The starting design was a 121-residue nanobody directed at MCEE, a protein of the glyoxalase/bleomycin resistance protein/dioxygenase family. All structures described here were predicted, and every judgement of binding was computed from their interfaces rather than measured.

Target: MGAVDHVGIASESIESAMAFWEILGFVPLQTHVNDEQGVKIKMLESPGSPTRIELLEPLGPDTPVGRFISRRGAGIQQLAIRVENIEESIARLVESGVRMVDQRPANGTEGSRIAFVHPSSTGGVLVELVEHAD

Starting design: EVQLVESGGRLVRTGGSLRLSCAASGDIFRILFMGWFRQAPGKEREVVAEIEVANGNTWHADFVKGRFTISRDNAKNTVYLQMNSLKPEDTAVYYCAAHILSPSGDQLYHWGQGTQVTVSS

In silico complex, binder last:
């Protein structure tokens, strides 16, 4: 059974974007800077909801998130879908003709496993499958 | 791993035309966008044009709009930059670039070695 794990939102500024989410009761977690990706990341959570908001601010205009904003404007950049068995999910998607970026899971954060679906198969959305460690 | 092989850079006169190409190989399923950046001596690298693999949509920088056109041959995993009405200020090293999704889920640019374009008066 799939559920939305988090939504990645490209924004020119995390600081200015955060006010809206805080009004809705989202609470910021720590900010992380990833120099290799050229992005500043702030995860937001809402009490009582497993779904998180991931704000993405580019460190420069010619970074992946910076290019996304230049091409499309600020907005939803990726969706993460929580699955119970990532190998079974990948196999089912591949059998159905879905193009995967990853043919097998990779390690994610906190012991999770992840795999990306190619946007050509999702109508242009970068979709991440995530299986949490429990 | 993704490999990018560029070709086509050379000396041309002002007003001339040139076509650059970049062939992608290896883990091409990881490529979300392909495109061209350039860097002139003493200047920062800047995006010239990009094409989205999933749908063929293109983007061109304002300073090249109407003169340069990016295109892609999906069967060959090759992108082209058609450069028309070249000006001396277009002189730069042109880099093929791929926006990739790494195995760990990071979004990164991967770069070719660059090809020199020189536009003489």
């Amino acid at each position: 059974m799939g559920a939305v794990d988090h939504v990645g939102i490209a924004s020119e500024s995390i600081e200015s974007a955060m006010a809206f989410w805080e009004i809705l009761g989202f609470v910021p977690l720590q900010t992380h800077v990833n120099d290799e990706q050229g992005v500043k990341i702030k995860m937001l959570e809402s009490p009582g909801s497993p779904t998180r908001i991931e704000l993405l601010e580019p460190l420069g205009p010619d970074t992946p998130v910076g290019r996304f904003i230049s091409r499309r404007g600020a907005g939803i950049q990726q969706l993460a879908i929580r699955v119970e068995n990532i190998e079974e999910s990948i196999a089912r998607l591949v059998e159905s003709g879905v193009r995967m970026v990853d043919q097998r899971p990779a390690n994610g954060t906190e012991g999770s496993r992840i795999a990306f679906v190619h946007p050509s198969s999702t109508g242009g959305v970068l979709v991440e499958l995530v299986e949490h460690a429990d | 791993e993704v490999q990018l092989v560029e070709s086509g850079g050379r000396l041309v006169r002002t007003g001339g035309s040139l076509r650059l190409s970049c062939a992608a190989s290896g883990d091409i399923f990881r490529i979300l966008f392909m495109g061209w950046f350039r860097q002139a001596p003493g200047k920062e690298r800047e995006v010239v044009a990009e094409i989205e693999v999933a749908n063929g949509n293109t983007w061109h920088a304002d300073f090249v709009k109407g003169r340069f056109t990016i295109s892609r041959d999906n069967a060959k995993n090759t992108v082209y930059l058609q450069m028309n009405s070249l000006k001396p200020e277009d002189t730069a090293v042109y880099y093929c670039a791929a926006h990739i999704l790494s195995p760990s889920g990071d979004q990164l640019y991967h770069w070719g070695q660059g090809t020199q374009v020189t536009v003489s008066s």

Residues are numbered sequentially along each chain, not by an antibody scheme. The binder's CDR1 lay against target Arg99, Val101, Asp102, Pro119 and Leu126. CDR2 met the helical target residues Arg67 and Arg71, with the framework resting nearby on Asp62 and Arg67. CDR3 stretched from the target loops bearing Gln37 and Pro64 to a nonpolar patch formed by Val101, Phe116 and Leu126. This design was the first baseline, and each mutant was built on, and compared with, the best design up to that point.

## Aspartate 106 to serine

Binder Asp106, in CDR3, touched and hydrogen-bonded to target Gln37 while lying near the like charge of Glu36. Under the substitution to serine, predicted affinity hardly moved, and the baseline was kept. Serine still touched Gln37, but both the hydrogen bond and the charge conflict were gone, changes that may have cancelled out.

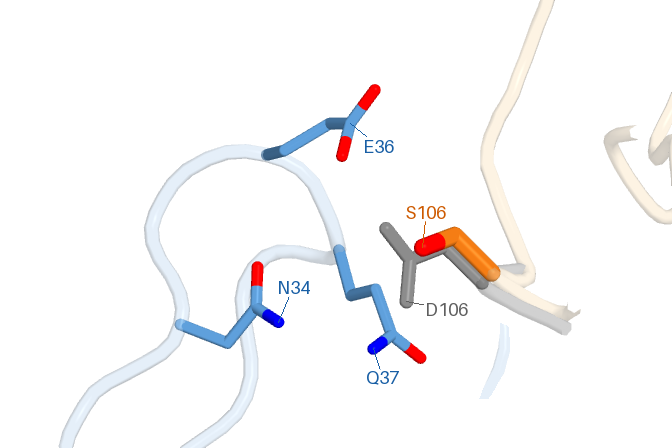
Aspartate 106 to serine, with the old side chain in gray, the new one in orange, and target Asn34, Glu36 and Gln37 in blue. Here and below, any dashes link polar atoms that lie close in one sampled model; only those that persist from model to model count as bonds in the text.

## Leucine 101 to tyrosine

Binder Leu101, in CDR3, rested on target Val101, Phe116 and Leu126. What tyrosine did there was to reduce predicted binding sharply, so leucine stayed. The mutant could not be placed reliably on the target; its larger, hydroxyl-bearing ring probably fitted this patch poorly.

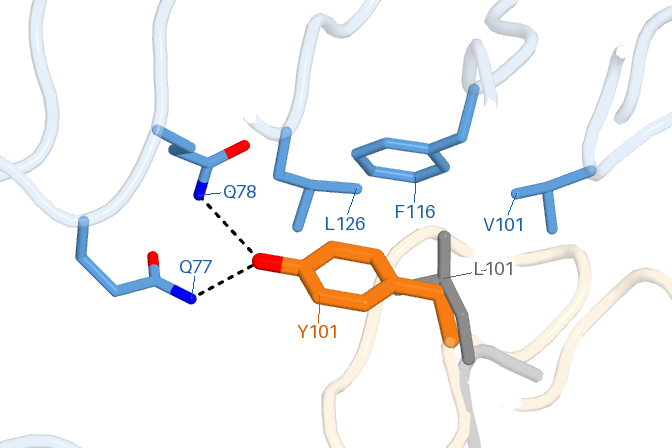
Leucine 101 to tyrosine, beside target Val101, Phe116 and Leu126.

## Tyrosine 109 to glycine

Binder Tyr109, in CDR3, lay against target Thr63, Pro64 and Arg67. Glycine was evaluated in its place, and the prediction was strongly unfavorable, leaving the baseline as it was. No dependable complex emerged. Removing the ring presumably sacrificed a broad packing surface and may also have loosened the loop.

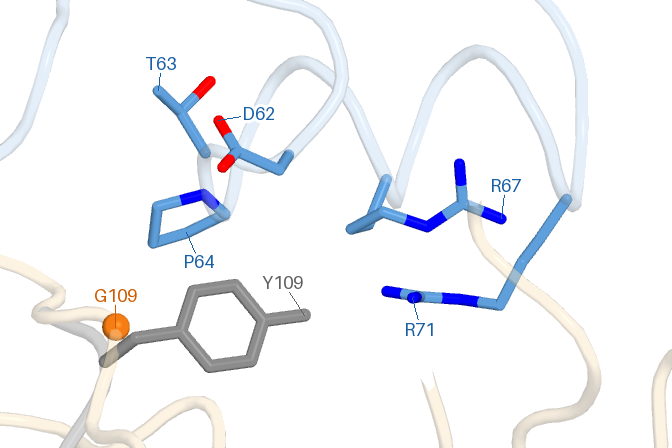
Tyrosine 109 to glycine, with target Thr63, Pro64 and Arg67.

## Glutamate 52 to arginine

Binder Glu52, in CDR2, had no consistent contact with the target. Binding was modelled for arginine, which hurt it severely, and glutamate was retained. The binder's position became uncertain, so contacts did not explain the loss, although repulsion from nearby target Arg72 was a plausible cause.

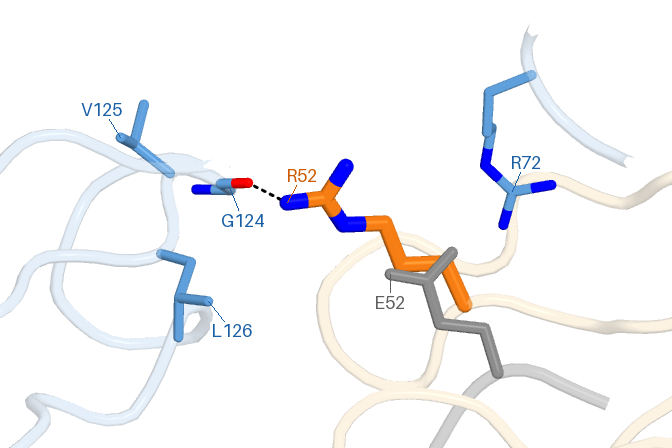
Glutamate 52 to arginine, near target Arg72, Val125 and Leu126.

## Leucine 32 to arginine

Binder Leu32, in CDR1, nestled against target Pro119 and Leu126. Predicted binding after the substitution to arginine was greatly reduced, and the mutant was set aside. It had no well-defined placement, perhaps because a long, charged side chain is costly to bury against nonpolar residues.

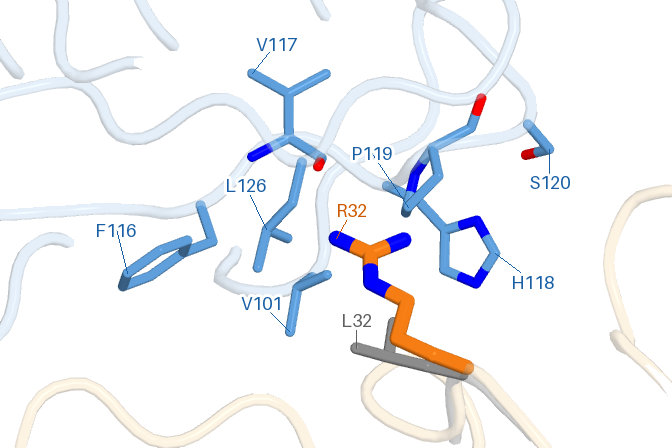
Leucine 32 to arginine, overlaid on the baseline pose, with target Phe116, His118, Pro119 and Leu126.

## Arginine 30 to alanine

Binder Arg30, in CDR1, leaned on target Val101 and formed a salt bridge with Asp102. Under the substitution to alanine, computed affinity fell steeply, and the baseline stood. The complex was not modelled with confidence. A methyl group offers neither the charge nor the reach of arginine, which likely accounted for the fall.

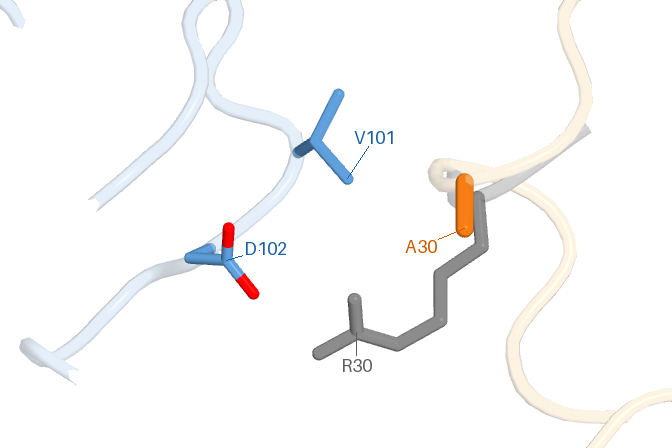
Arginine 30 to alanine, overlaid on the baseline pose, with target Val101 and Asp102.

## Glutamine 107 to glycine

Binder Gln107, in CDR3, touched target Pro64, hydrogen-bonded to Gln77 and made a backbone hydrogen bond with Gln37. What glycine did was to weaken predicted binding greatly, and it was not adopted. No reliable arrangement was found. The side-chain interactions would be lost, and added flexibility might also have disturbed the backbone bond.

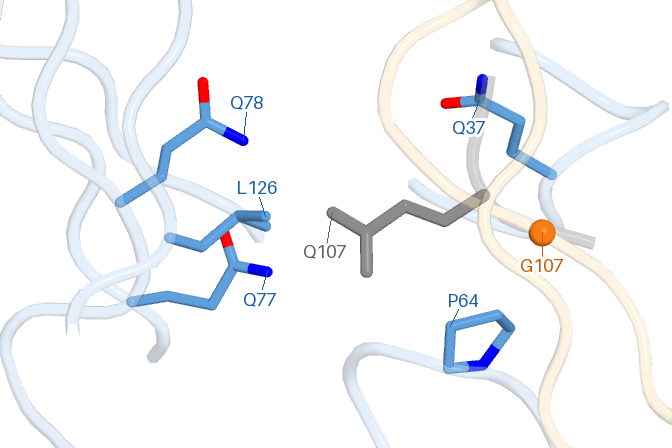
Glutamine 107 to glycine, among target Gln37, Pro64 and Gln77.

## Arginine 30 to leucine

Leucine next replaced binder Arg30, the partner of target Val101 and Asp102. Its effect on binding was computed, and the verdict was strongly unfavorable, so arginine remained. The binding mode was unresolved. Taken with the alanine mutant, this suggested that nonpolar bulk could not stand in for the salt bridge.

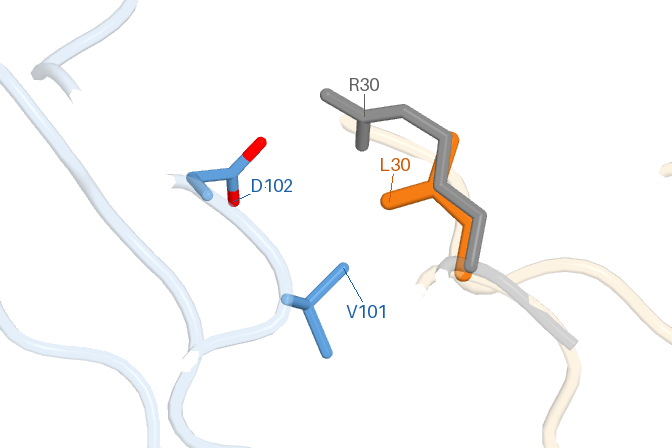
Arginine 30 to leucine, superimposed on the baseline pose, with target Val101 and Asp102.

## Leucine 101 to threonine

Binder Leu101, seated on target Val101, Phe116 and Leu126, was exchanged for threonine. Binding was modelled for this mutant, which neither gained nor lost appreciably, and leucine was kept. Threonine touched only Phe116, while binder Val53 came to rest on target His118, possibly offsetting the lost packing.

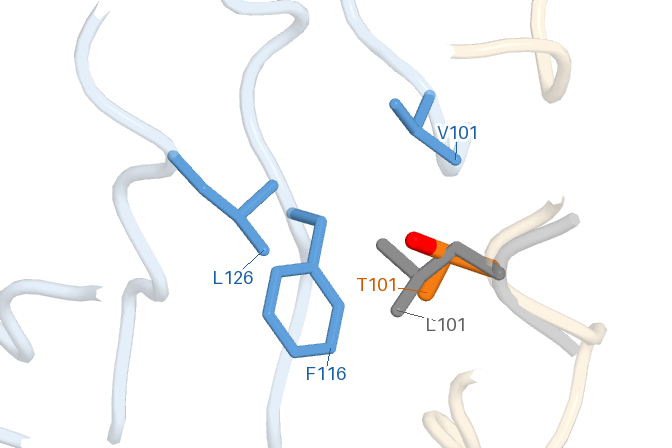
Leucine 101 to threonine, facing target Val101, Phe116 and Leu126.

## Leucine 32 to serine

Serine replaced binder Leu32, which had lain against target Pro119 and Leu126. Expected binding after this substitution was far weaker, and the baseline was unchanged. The mutant had no trustworthy orientation. Since small polar and large charged residues both fared badly, the site appeared to depend on nonpolar packing.

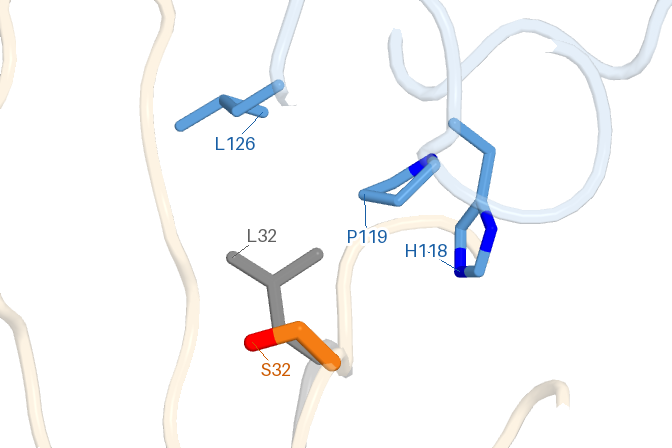
Leucine 32 to serine, superimposed on the baseline pose, with target His118, Pro119 and Leu126.

## Glutamine 107 to threonine

Binder Gln107 linked target Gln37, Pro64 and Gln77. Under the substitution to threonine, modelled affinity dropped sharply, and glutamine was retained. The placement was again uncertain. Threonine can form hydrogen bonds, but was probably too short to reproduce those of the glutamine amide.

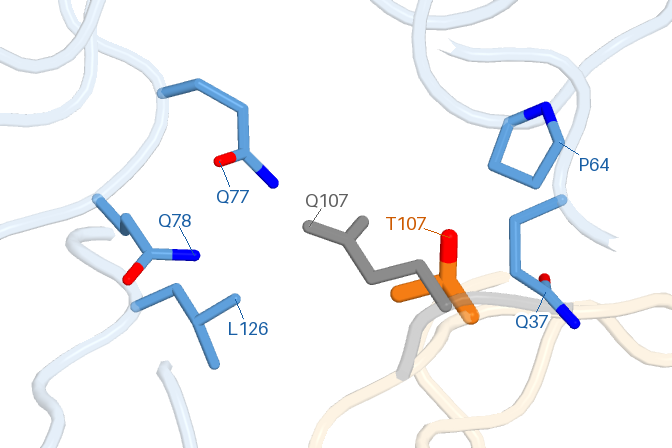
Glutamine 107 to threonine, among target Gln37, Pro64 and Gln77.

## Valine 53 to isoleucine

Binder Val53, in CDR2, only grazed target Arg99 and His118. What isoleucine did, essentially, was to leave predicted binding as it was, so valine stayed. The longer side chain settled against His118, but this contact apparently added little by itself.

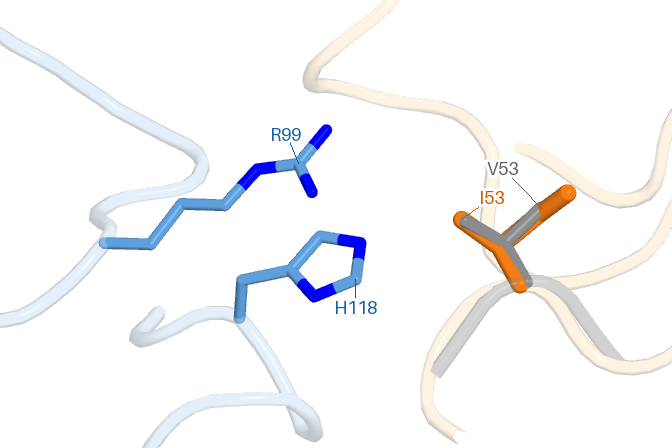
Valine 53 to isoleucine, beside target Arg99 and His118.

## Phenylalanine 29 to aspartate

Binder Phe29, in CDR1, lay against target Arg99. Aspartate was evaluated for its effect on binding, and the prediction was favorable, making this mutant the baseline. Asp29 formed a salt bridge with Arg99, suggesting that this loop arginine was better served by an opposite charge than by an aromatic ring.

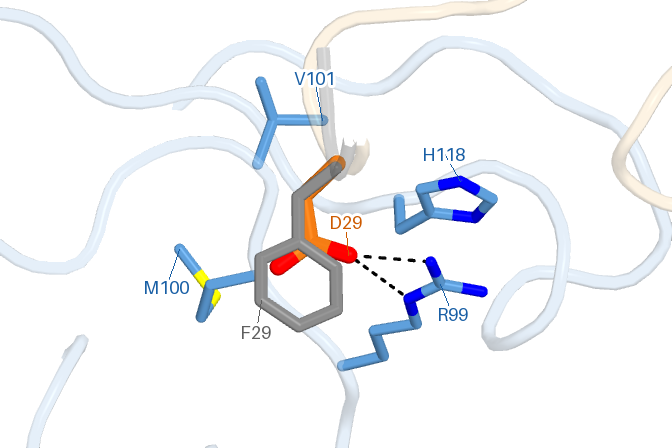
Phenylalanine 29 to aspartate, near target Arg99, Met100, Val101 and His118.

## Leucine 101 to valine

In the baseline carrying Asp29, binder Leu101 contacted target Val101 and Phe116. Binding was modelled for valine, which helped it greatly, and the substitution was carried forward. Valine kept those contacts, while target His118 gained a backbone hydrogen bond with binder Ile31 and packing from binder Val53. A shorter side chain may have let the neighboring loops settle closer, consistent with the poor result for tyrosine. Threonine, similar in size, perhaps forfeited that advantage through its polarity, although it was tested on the earlier baseline.

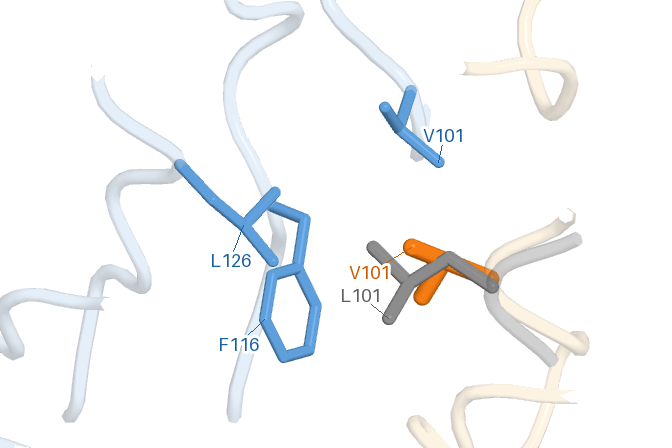
Binder leucine 101 to valine, facing target Val101, Phe116 and Leu126.

## Phenylalanine 33 to valine

Binder Phe33, in CDR1, rested on target Arg71. Predicted binding after the substitution to valine was improved, and the mutant became the baseline. Valine still touched Arg71, which gained packing from binder Glu50 and a salt bridge with binder Glu52. Removing the ring seemed to give these glutamates better access to the arginine.

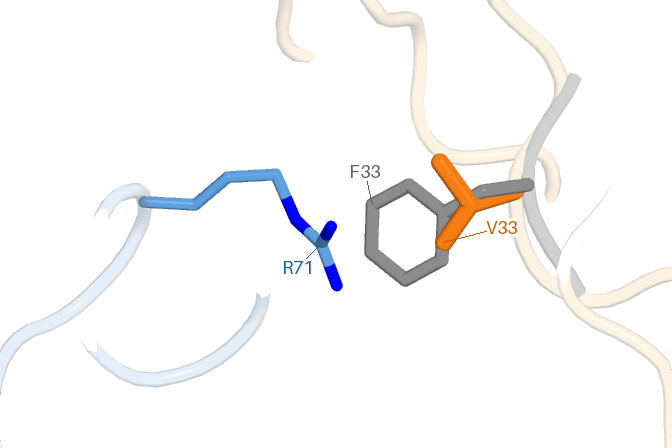
Phenylalanine 33 to valine, beside target Arg71.

## The final design and the target's preferences

The best design combined phenylalanine 29 to aspartate, leucine 101 to valine and phenylalanine 33 to valine. Its interface was modelled with confidence, and it was predicted to bind far better than the starting design.

Final design: EVQLVESGGRLVRTGGSLRLSCAASGDIDRILVMGWFRQAPGKEREVVAEIEVANGNTWHADFVKGRFTISRDNAKNTVYLQMNSLKPEDTAVYYCAAHIVSPSGDQLYHWGQGTQVTVSS

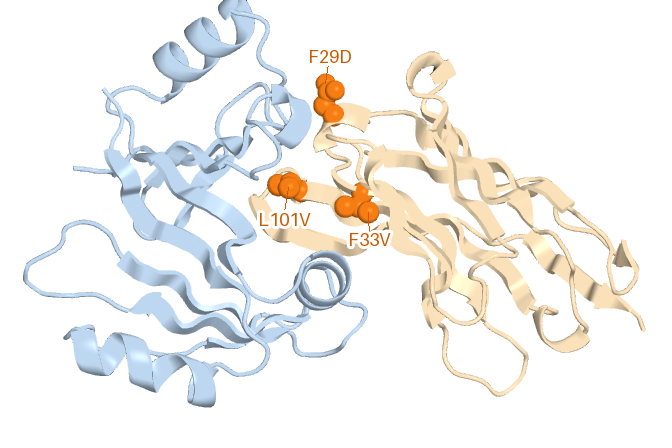
The whole final complex, with the target in pale blue, the binder in pale orange and the side chains that differ from the start as orange spheres.

The predictions favored a binder that complemented the target's charges: Asp29 opposite target Arg99, Arg30 opposite target Asp102, and Glu50 and Glu52 facing the helical cluster of target Arg67, Arg71 and Arg72. They also favored nonpolar side chains of suitable size, with Leu32 on target Pro119 and Leu126, a compact valine at binder position 101 on the Phe116 patch, and another at position 33 beside target Arg71. In CDR3, the long amide of Gln107 and the ring of Tyr109 were preferred around target Pro64, whereas binder positions 53 and 106 tolerated the modest substitutions tried.

The predictions argued against removing the positive charge at binder position 30, introducing one at 52, placing polar or charged residues at 32, putting a bulky ring at 101, or shortening the side chains at 107 and 109.